Student: One acidic residue stands out in this otherwise mostly greasy site: an aspartate on a strand, with leucines for neighbours. The target is the dipeptide ABC transporter ATP-binding protein from Pseudomonas syringae group genomosp. 7, and the binder is a 77-residue minibinder.
Target sequence: MRQKVQMVFQDPYASLHPLHRIRRSLREPRQINGLPFDEASLIASMAQVGLPGEMLDRYPHQLSGGQRQRVAIVRALQLNPALLLLDEPTSALDMTVQAEILNLLQTLRRDTGMTMILVSHDMNTVAHLCDRALLIRQGRVERHLDRVALGSLAESAFDRSSPGFHVRSDTKSYM
Starting binder: QIVLIDLGDDDNAGLSEAEQLRRMIAELEENIELIEEAIEEEPDNEELREKFKQFKPYLRAAIKSYKEELAQALAAQ
What does the starting binder do with that aspartate?

Tutor: The aspartate is the target's D87, and the binder's K51, on helix 2, forms a salt bridge with it. Around that pair, the binder's I35, N31 and F55 cover the target's L83, L85 and I117. At the far end of helix 2, S65 and E69 hydrogen-bond to the target's H144. The binder's first strand lies near the target strands holding S120 and L134, mostly with light contacts. Everything here, structures and outcomes alike, is computed; nobody has measured any of it.

Student: The first candidate carries L4F, on the binder's strand 1, and L59Y, on helix 2. How does it fare?

Tutor: Predicted binding is reduced, so the starting design remains the parent. L4 only grazes the target, while F4 reaches M123, V126, L135 and L145 and pairs backbone to backbone with S120. Y59 keeps L59's contact with I117. Elsewhere, though, I35 loses L85, K51 loses F9 and F55 loses I117. The larger ring at position 4 may gain its contacts at the helices' expense, but the two edits can't be separated.

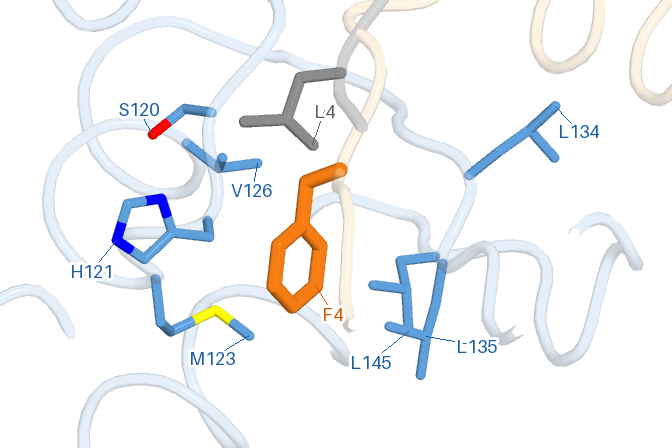
L4F on the binder, with the old side chain in gray, the new one in orange, and target residues S120, H121, M123, V126, L134, L135 and L145 in blue. In every panel, a dashed line is a polar contact in that particular model; the description keeps to bonds found in a majority of the models.

Student: Next come A38Y, on helix 1 facing the target's V5, and Q54D, on helix 2 near D87.

Tutor: This candidate is less likely to bind, by the model, and the parent stays. Y38 keeps V5 and adds a hydrogen bond to Q3. D54, however, has no lasting contact, and K51 no longer touches D87. A second acid near D87 plausibly competes for the lysine, since like charges repel and K51 attracts both.

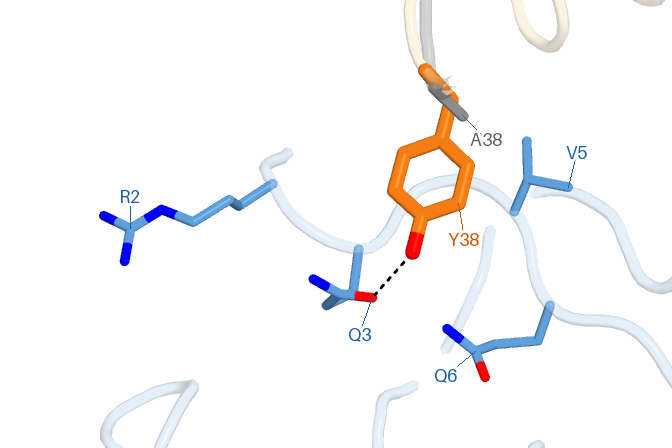
A38Y beside target residues R2, Q3, V5 and Q6.

Student: What about I2V, on strand 1, together with S65Q, near the end of helix 2?

Tutor: Expect reduced affinity, by the model; the parent is kept. V2 settles against L135, where I2 has only glancing contacts. S65 starts out against V141 and hydrogen-bonded to H144; Q65 keeps just a light touch on V141. The longer glutamine is still polar, but perhaps too large to sit as serine does.

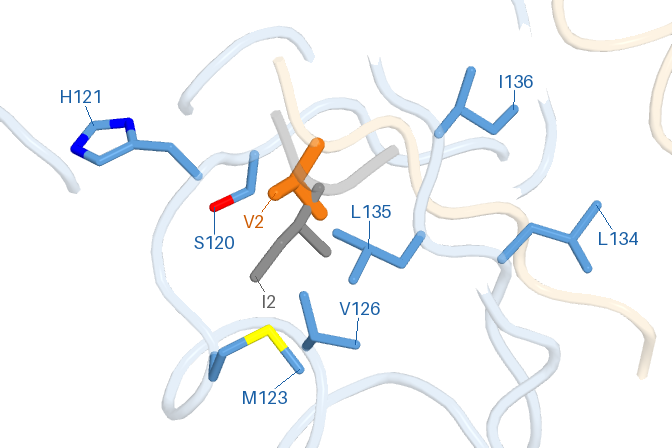
I2V near target residues S120, H121, M123, V126, L134, L135 and I136.

Student: I2V comes back in the next candidate, now with its strand neighbour changed by V3L.

Tutor: Here predicted binding is about unchanged, and the parent isn't replaced. V2 pairs with S120 through the backbone and meets M123, V126 and L135. L3 pairs with L134 and rests on I136. In the parent, both positions touch the target only lightly. These are swaps between greasy side chains, which may be why little changes overall. I2V is at least tolerated in this pairing, so S65Q looks the likelier problem in the previous candidate, though that isn't proven.

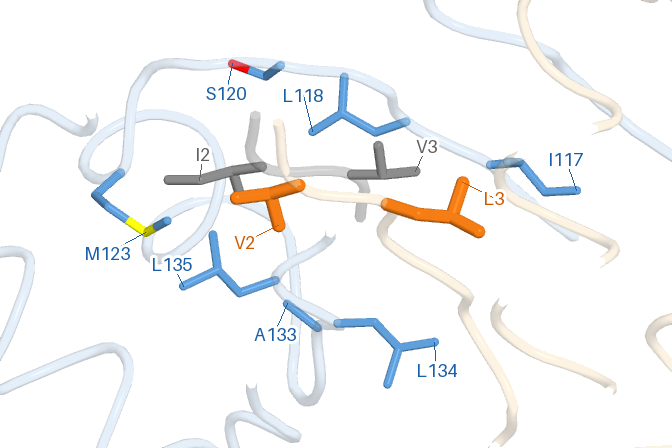
I2V and V3L beside target residues I117, L118, S120, M123, A133, L134 and L135.

Student: Then I5A, further along strand 1, and N31Y, on helix 1. I5 touches I117; N31 touches L83 and I117.

Tutor: The model puts this candidate below the parent, with predicted binding reduced. A5 pairs with L118 through the backbone and sits against C130 and A133. Y31 keeps both of N31's contacts and adds T115. L4 and L7 also gain contacts, and D6 gains a backbone pairing with R132, while F55 loses I117. On contacts alone this looks like a gain, so they don't explain the result.

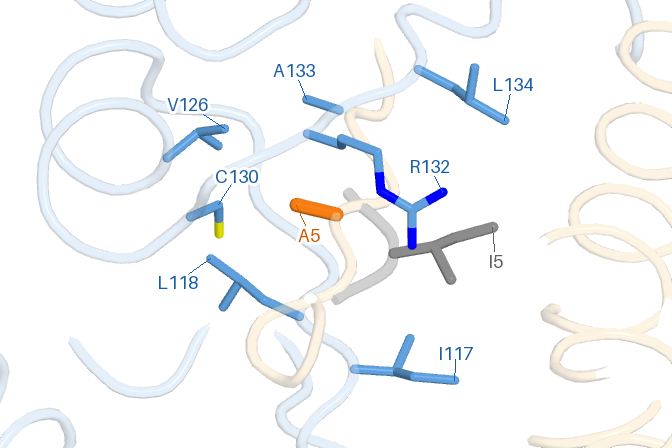
I5A among target residues I117, L118, V126, C130, R132, A133 and L134.

Student: The next candidate changes both of H144's helix 2 partners, with S65I and E69I.

Tutor: Predicted binding is strongly reduced, and the parent holds. The model can't place this binder with confidence, so its new contacts can't be read. What is clear is that S65 and E69 each hydrogen-bond to H144 in the parent, and an isoleucine side chain can't do that. Losing both polar partners is a reasonable suspect.

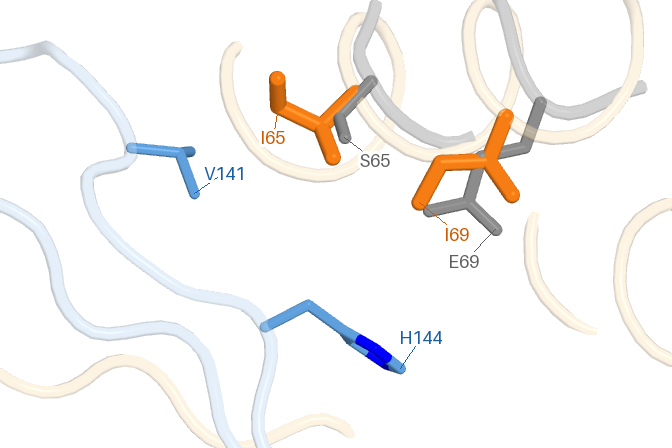
S65I and E69I near target residues V141 and H144.

Student: I5A returns, this time with D6F, the next residue on strand 1. D6 has no lasting contact in the parent.

Tutor: Predicted binding is improved, and this candidate becomes the parent. A5 again pairs with L118 and also meets V126, C130 and A133. F6 covers I117, R132 and L134 and pairs with R132 through the backbone. Q1 gains a hydrogen bond to R137, though F55 loses I117. Trading a charge for an aromatic ring probably suits I117 and L134. I5A also sits in a weaker pair, so it can't be credited alone.

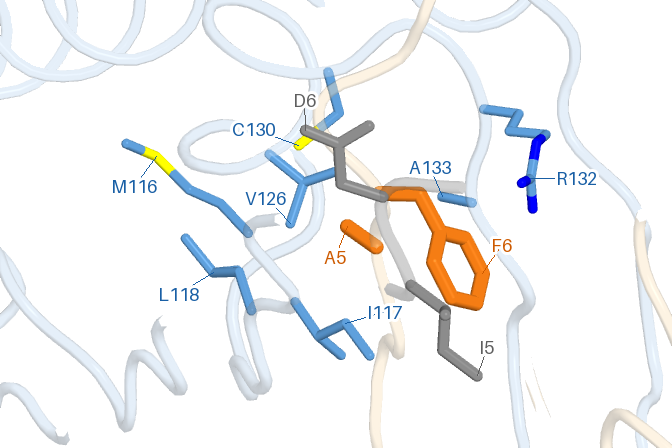
I5A and D6F beside target residues M116, I117, L118, V126, C130, R132 and A133.

Student: On that new parent, Q1E and I2W alter the very start of the chain. Q1 meets L135 and R137; I2 meets H121 and pairs with I136.

Tutor: The pair is expected to reduce affinity, so the parent stands. E1 still touches R137, but it loses L135 and its hydrogen bond to R137, gaining a backbone hydrogen bond to H121. W2 keeps H121 and the pairing with I136, and adds V119. Meanwhile L4 and L59 both let go of I117. Tryptophan's bulk may disturb its neighbours.

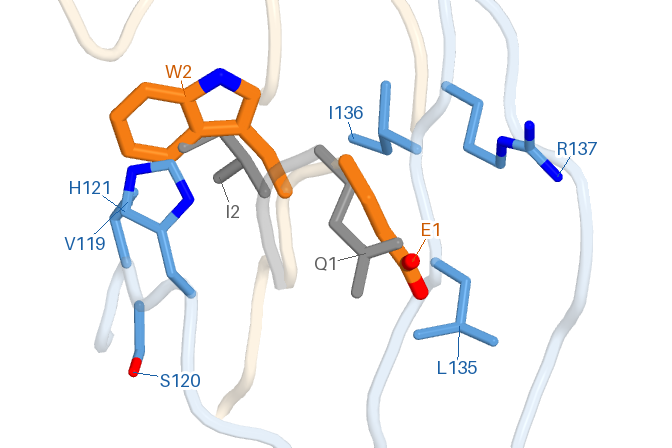
Q1E and I2W beside target residues V119, S120, H121, L135, I136 and R137.

Student: And I2L with F6L, both on strand 1?

Tutor: Less likely to bind than the parent, by the model. L2 gives up H121 and the backbone pairing with I136 for contact with L135. L6 touches only C130, where F6 spans I117, R132 and L134. L4 loses I117 and I136, and a new salt bridge between the binder's E37 and the target's K4 doesn't make up for it. Leucine is smaller than phenylalanine, so it probably covers less here.

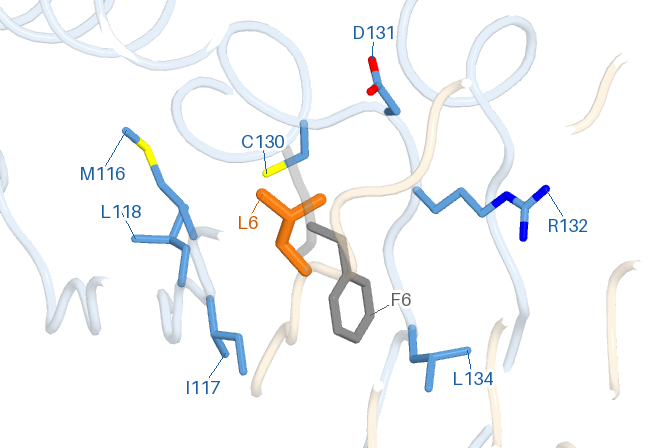
F6L among target residues M116, I117, L118, C130, D131, R132 and L134.

Student: Now M24F, on helix 1 against R132, and E42D, in the loop between the helices near Q3.

Tutor: Predicted binding is essentially unchanged, and the parent carries on. F24 rests on R132 just as M24 does. D42 only brushes Q3, without E42's hydrogen bond. Both edits keep the general character of the side chain, which fits the small effect.

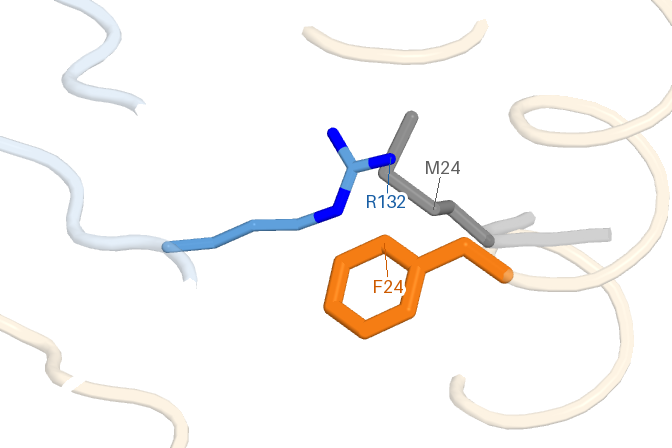
M24F against target residue R132.

Student: D10L sits in the loop after strand 1, near D131. L34D is on helix 1, near K4, V5 and A82. Does this pair matter more?

Tutor: No, the model sees about the same affinity, and the parent remains. L10 moves onto R132, away from an acid that D10 would repel. D34 lightly touches K4 and V5, as L34 does, and no salt bridge with K4 appears. F55 gains M7. Both side chains have only slight contacts in the parent, so there is probably little to lose.

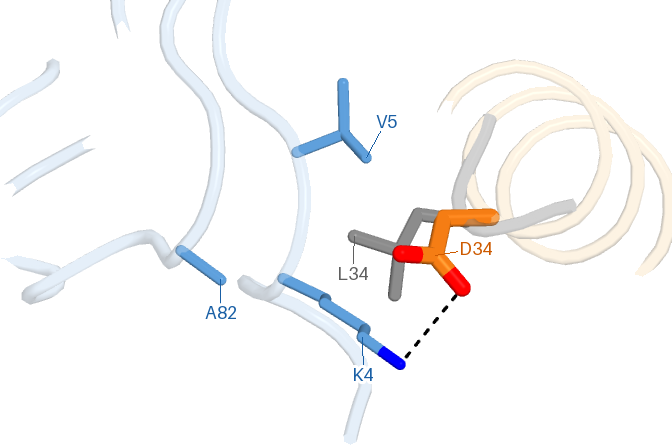
L34D near target residues K4, V5 and A82.

Student: Next, V3F on strand 1 and E69R on helix 2. V3 pairs with S120 and touches M123 and V126; E69 holds H144.

Tutor: The model favors this candidate over the parent, with predicted binding improved, so it takes over. F3 keeps all of V3's contacts and adds H121, L135 and L145. R69 still hydrogen-bonds to H144 and lies against it. The larger aromatic side chain likely fills this greasy pocket better, though E69R may contribute too.

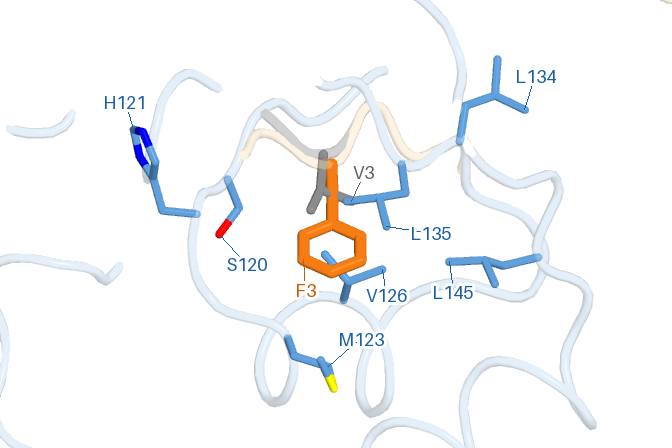
V3F among target residues S120, H121, M123, V126, L134, L135 and L145.

Student: How about L4M with L7E, where strand 1 runs into its loop?

Tutor: Predicted binding falls, and the parent is unchanged. M4 keeps the backbone pairing with L134 but loses I117 and I136. L7 contacts M116, L118 and C130, with backbone hydrogen bonds to M116 and R109; E7 is left touching only R109. G8 gains a backbone hydrogen bond to D131. A charged side chain is probably a poor match for M116 and L118, even with an arginine nearby.

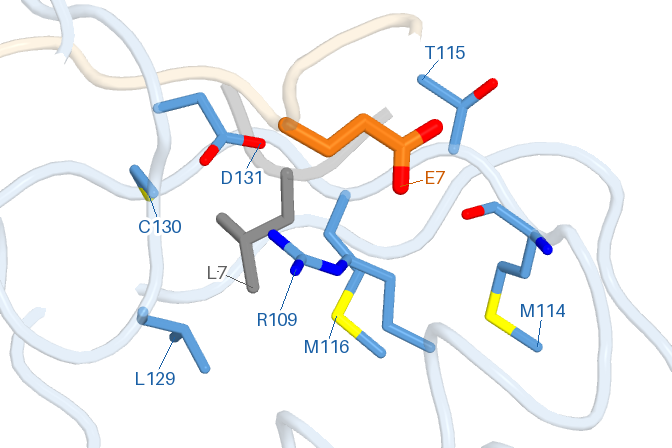
L7E near target residues R109, M114, T115, M116, L129, C130 and D131.

Student: F3S and L7F revisit two of those positions. What happens?

Tutor: Affinity is expected to drop, so the parent is retained. S3 keeps only the backbone pairing with S120; H121, M123, V126, L135 and L145 are all lost. F7 keeps M116 and C130 and adds L86, R109 and L129, but loses L118 and the backbone hydrogen bond to R109. Q1 also lets go of L135 and R137. Serine is likely too small and polar to fill the space F3 occupies.

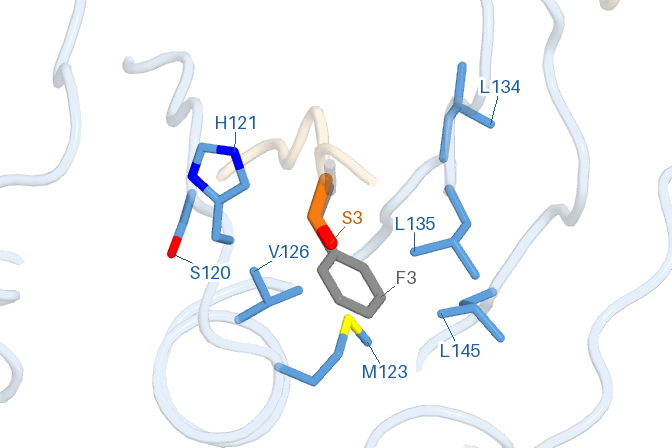
F3S beside target residues S120, H121, M123, V126, L134, L135 and L145.

Student: Position 3 changes again, to a charged residue: F3K, together with I2V.

Tutor: This one also ranks below the parent, with predicted binding reduced. K3 keeps the pairing with S120 and contacts with H121, M123 and L135, and its side chain hydrogen-bonds to H121's backbone. It loses V126 and L145, however. V2 drops V119, and Q1 loses L135 and R137. Putting a positive charge among greasy side chains is probably costly.

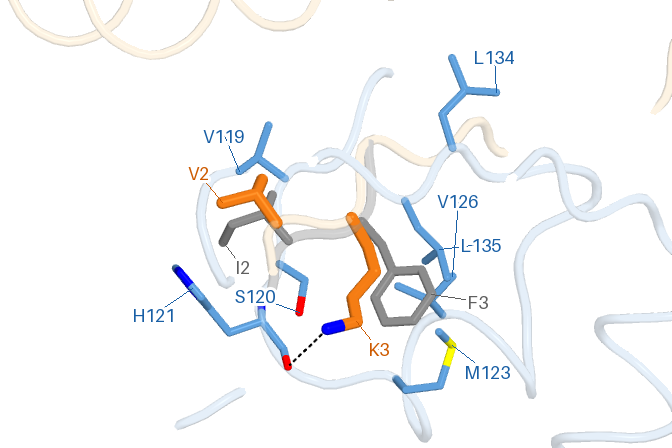
I2V and F3K among target residues V119, S120, H121, M123, V126, L134 and L135.

Student: L4I and I35V are both gentle swaps, one on strand 1 and one on helix 1. Does the model notice?

Tutor: It does: the candidate is less likely to bind, by the model, and the parent stays. I4 trades I117 for V119 while keeping I136 and the pairing with L134. V35 holds V5 but loses L83 and L85, which I35 covers. Valine is shorter than isoleucine, so that loss makes sense, though I4 may share the blame.

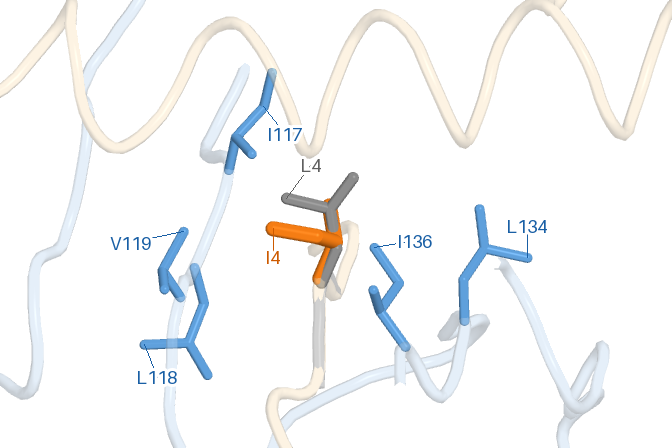
L4I near target residues I117, L118, V119, L134 and I136.

Student: And E42N, in the loop, with E47R, at the start of helix 2 near F9?

Tutor: Predicted binding is improved, and this candidate becomes the parent. N42 brushes Q3 as E42 does. R47 has no lasting contact, whereas E47 lies against F9. The contacts don't explain the gain, and the two edits can't be told apart.

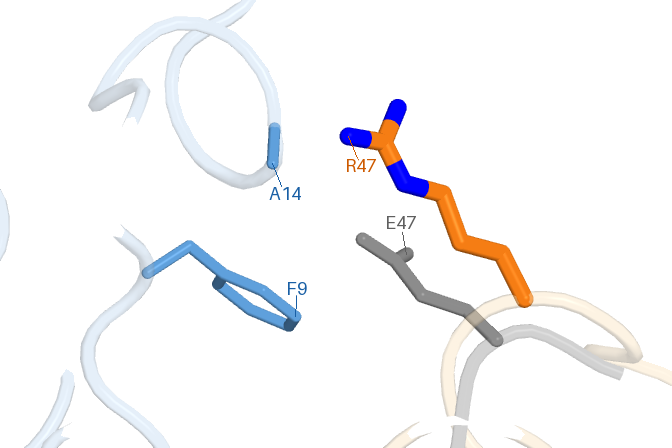
E47R near target residues F9 and A14.

Student: Where does that leave us?

Tutor: That last parent is the overall best, and its predicted binding is far better than the start's. It carries V3F, I5A, D6F, E42N, E47R and E69R.
Final binder: QIFLAFLGDDDNAGLSEAEQLRRMIAELEENIELIEEAIEENPDNERLREKFKQFKPYLRAAIKSYKERLAQALAAQ

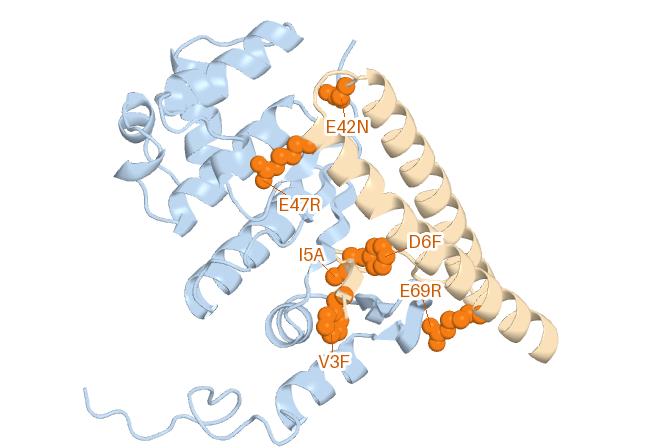
The whole final complex, with the target in pale blue, the binder in pale orange, and the side chains that differ from the start as orange spheres.

Student: So what does this target want from a binder?

Tutor: Above all, the predictions favor a greasy first strand that pairs with the target's strands. Position 3 does best with phenylalanine, against M123, V126, L135 and L145; the candidates with serine or lysine there fall back. Position 6 also favors phenylalanine, over I117, R132 and L134, with alanine beside it at 5. Leucine suits positions 4 and 7, since every candidate that changes either one is weaker. At position 2, isoleucine is a safe choice: valine is tolerated once, and no replacement is part of a gain.

On the helices, I35 covers L83 and L85, and K51 answers D87, so keep other acids away from that lysine. Near H144, keep serine at 65 and a polar residue, arginine or glutamate, at 69; isoleucine at both goes with the steepest predicted loss. Positions 10, 24 and 34 look forgiving.

What to avoid is charge or small polar groups in the strand's greasy pockets, and bulk that may push neighbours off their contacts. Since the edits come in pairs, treat each lesson as a lean in the predictions, not a proof.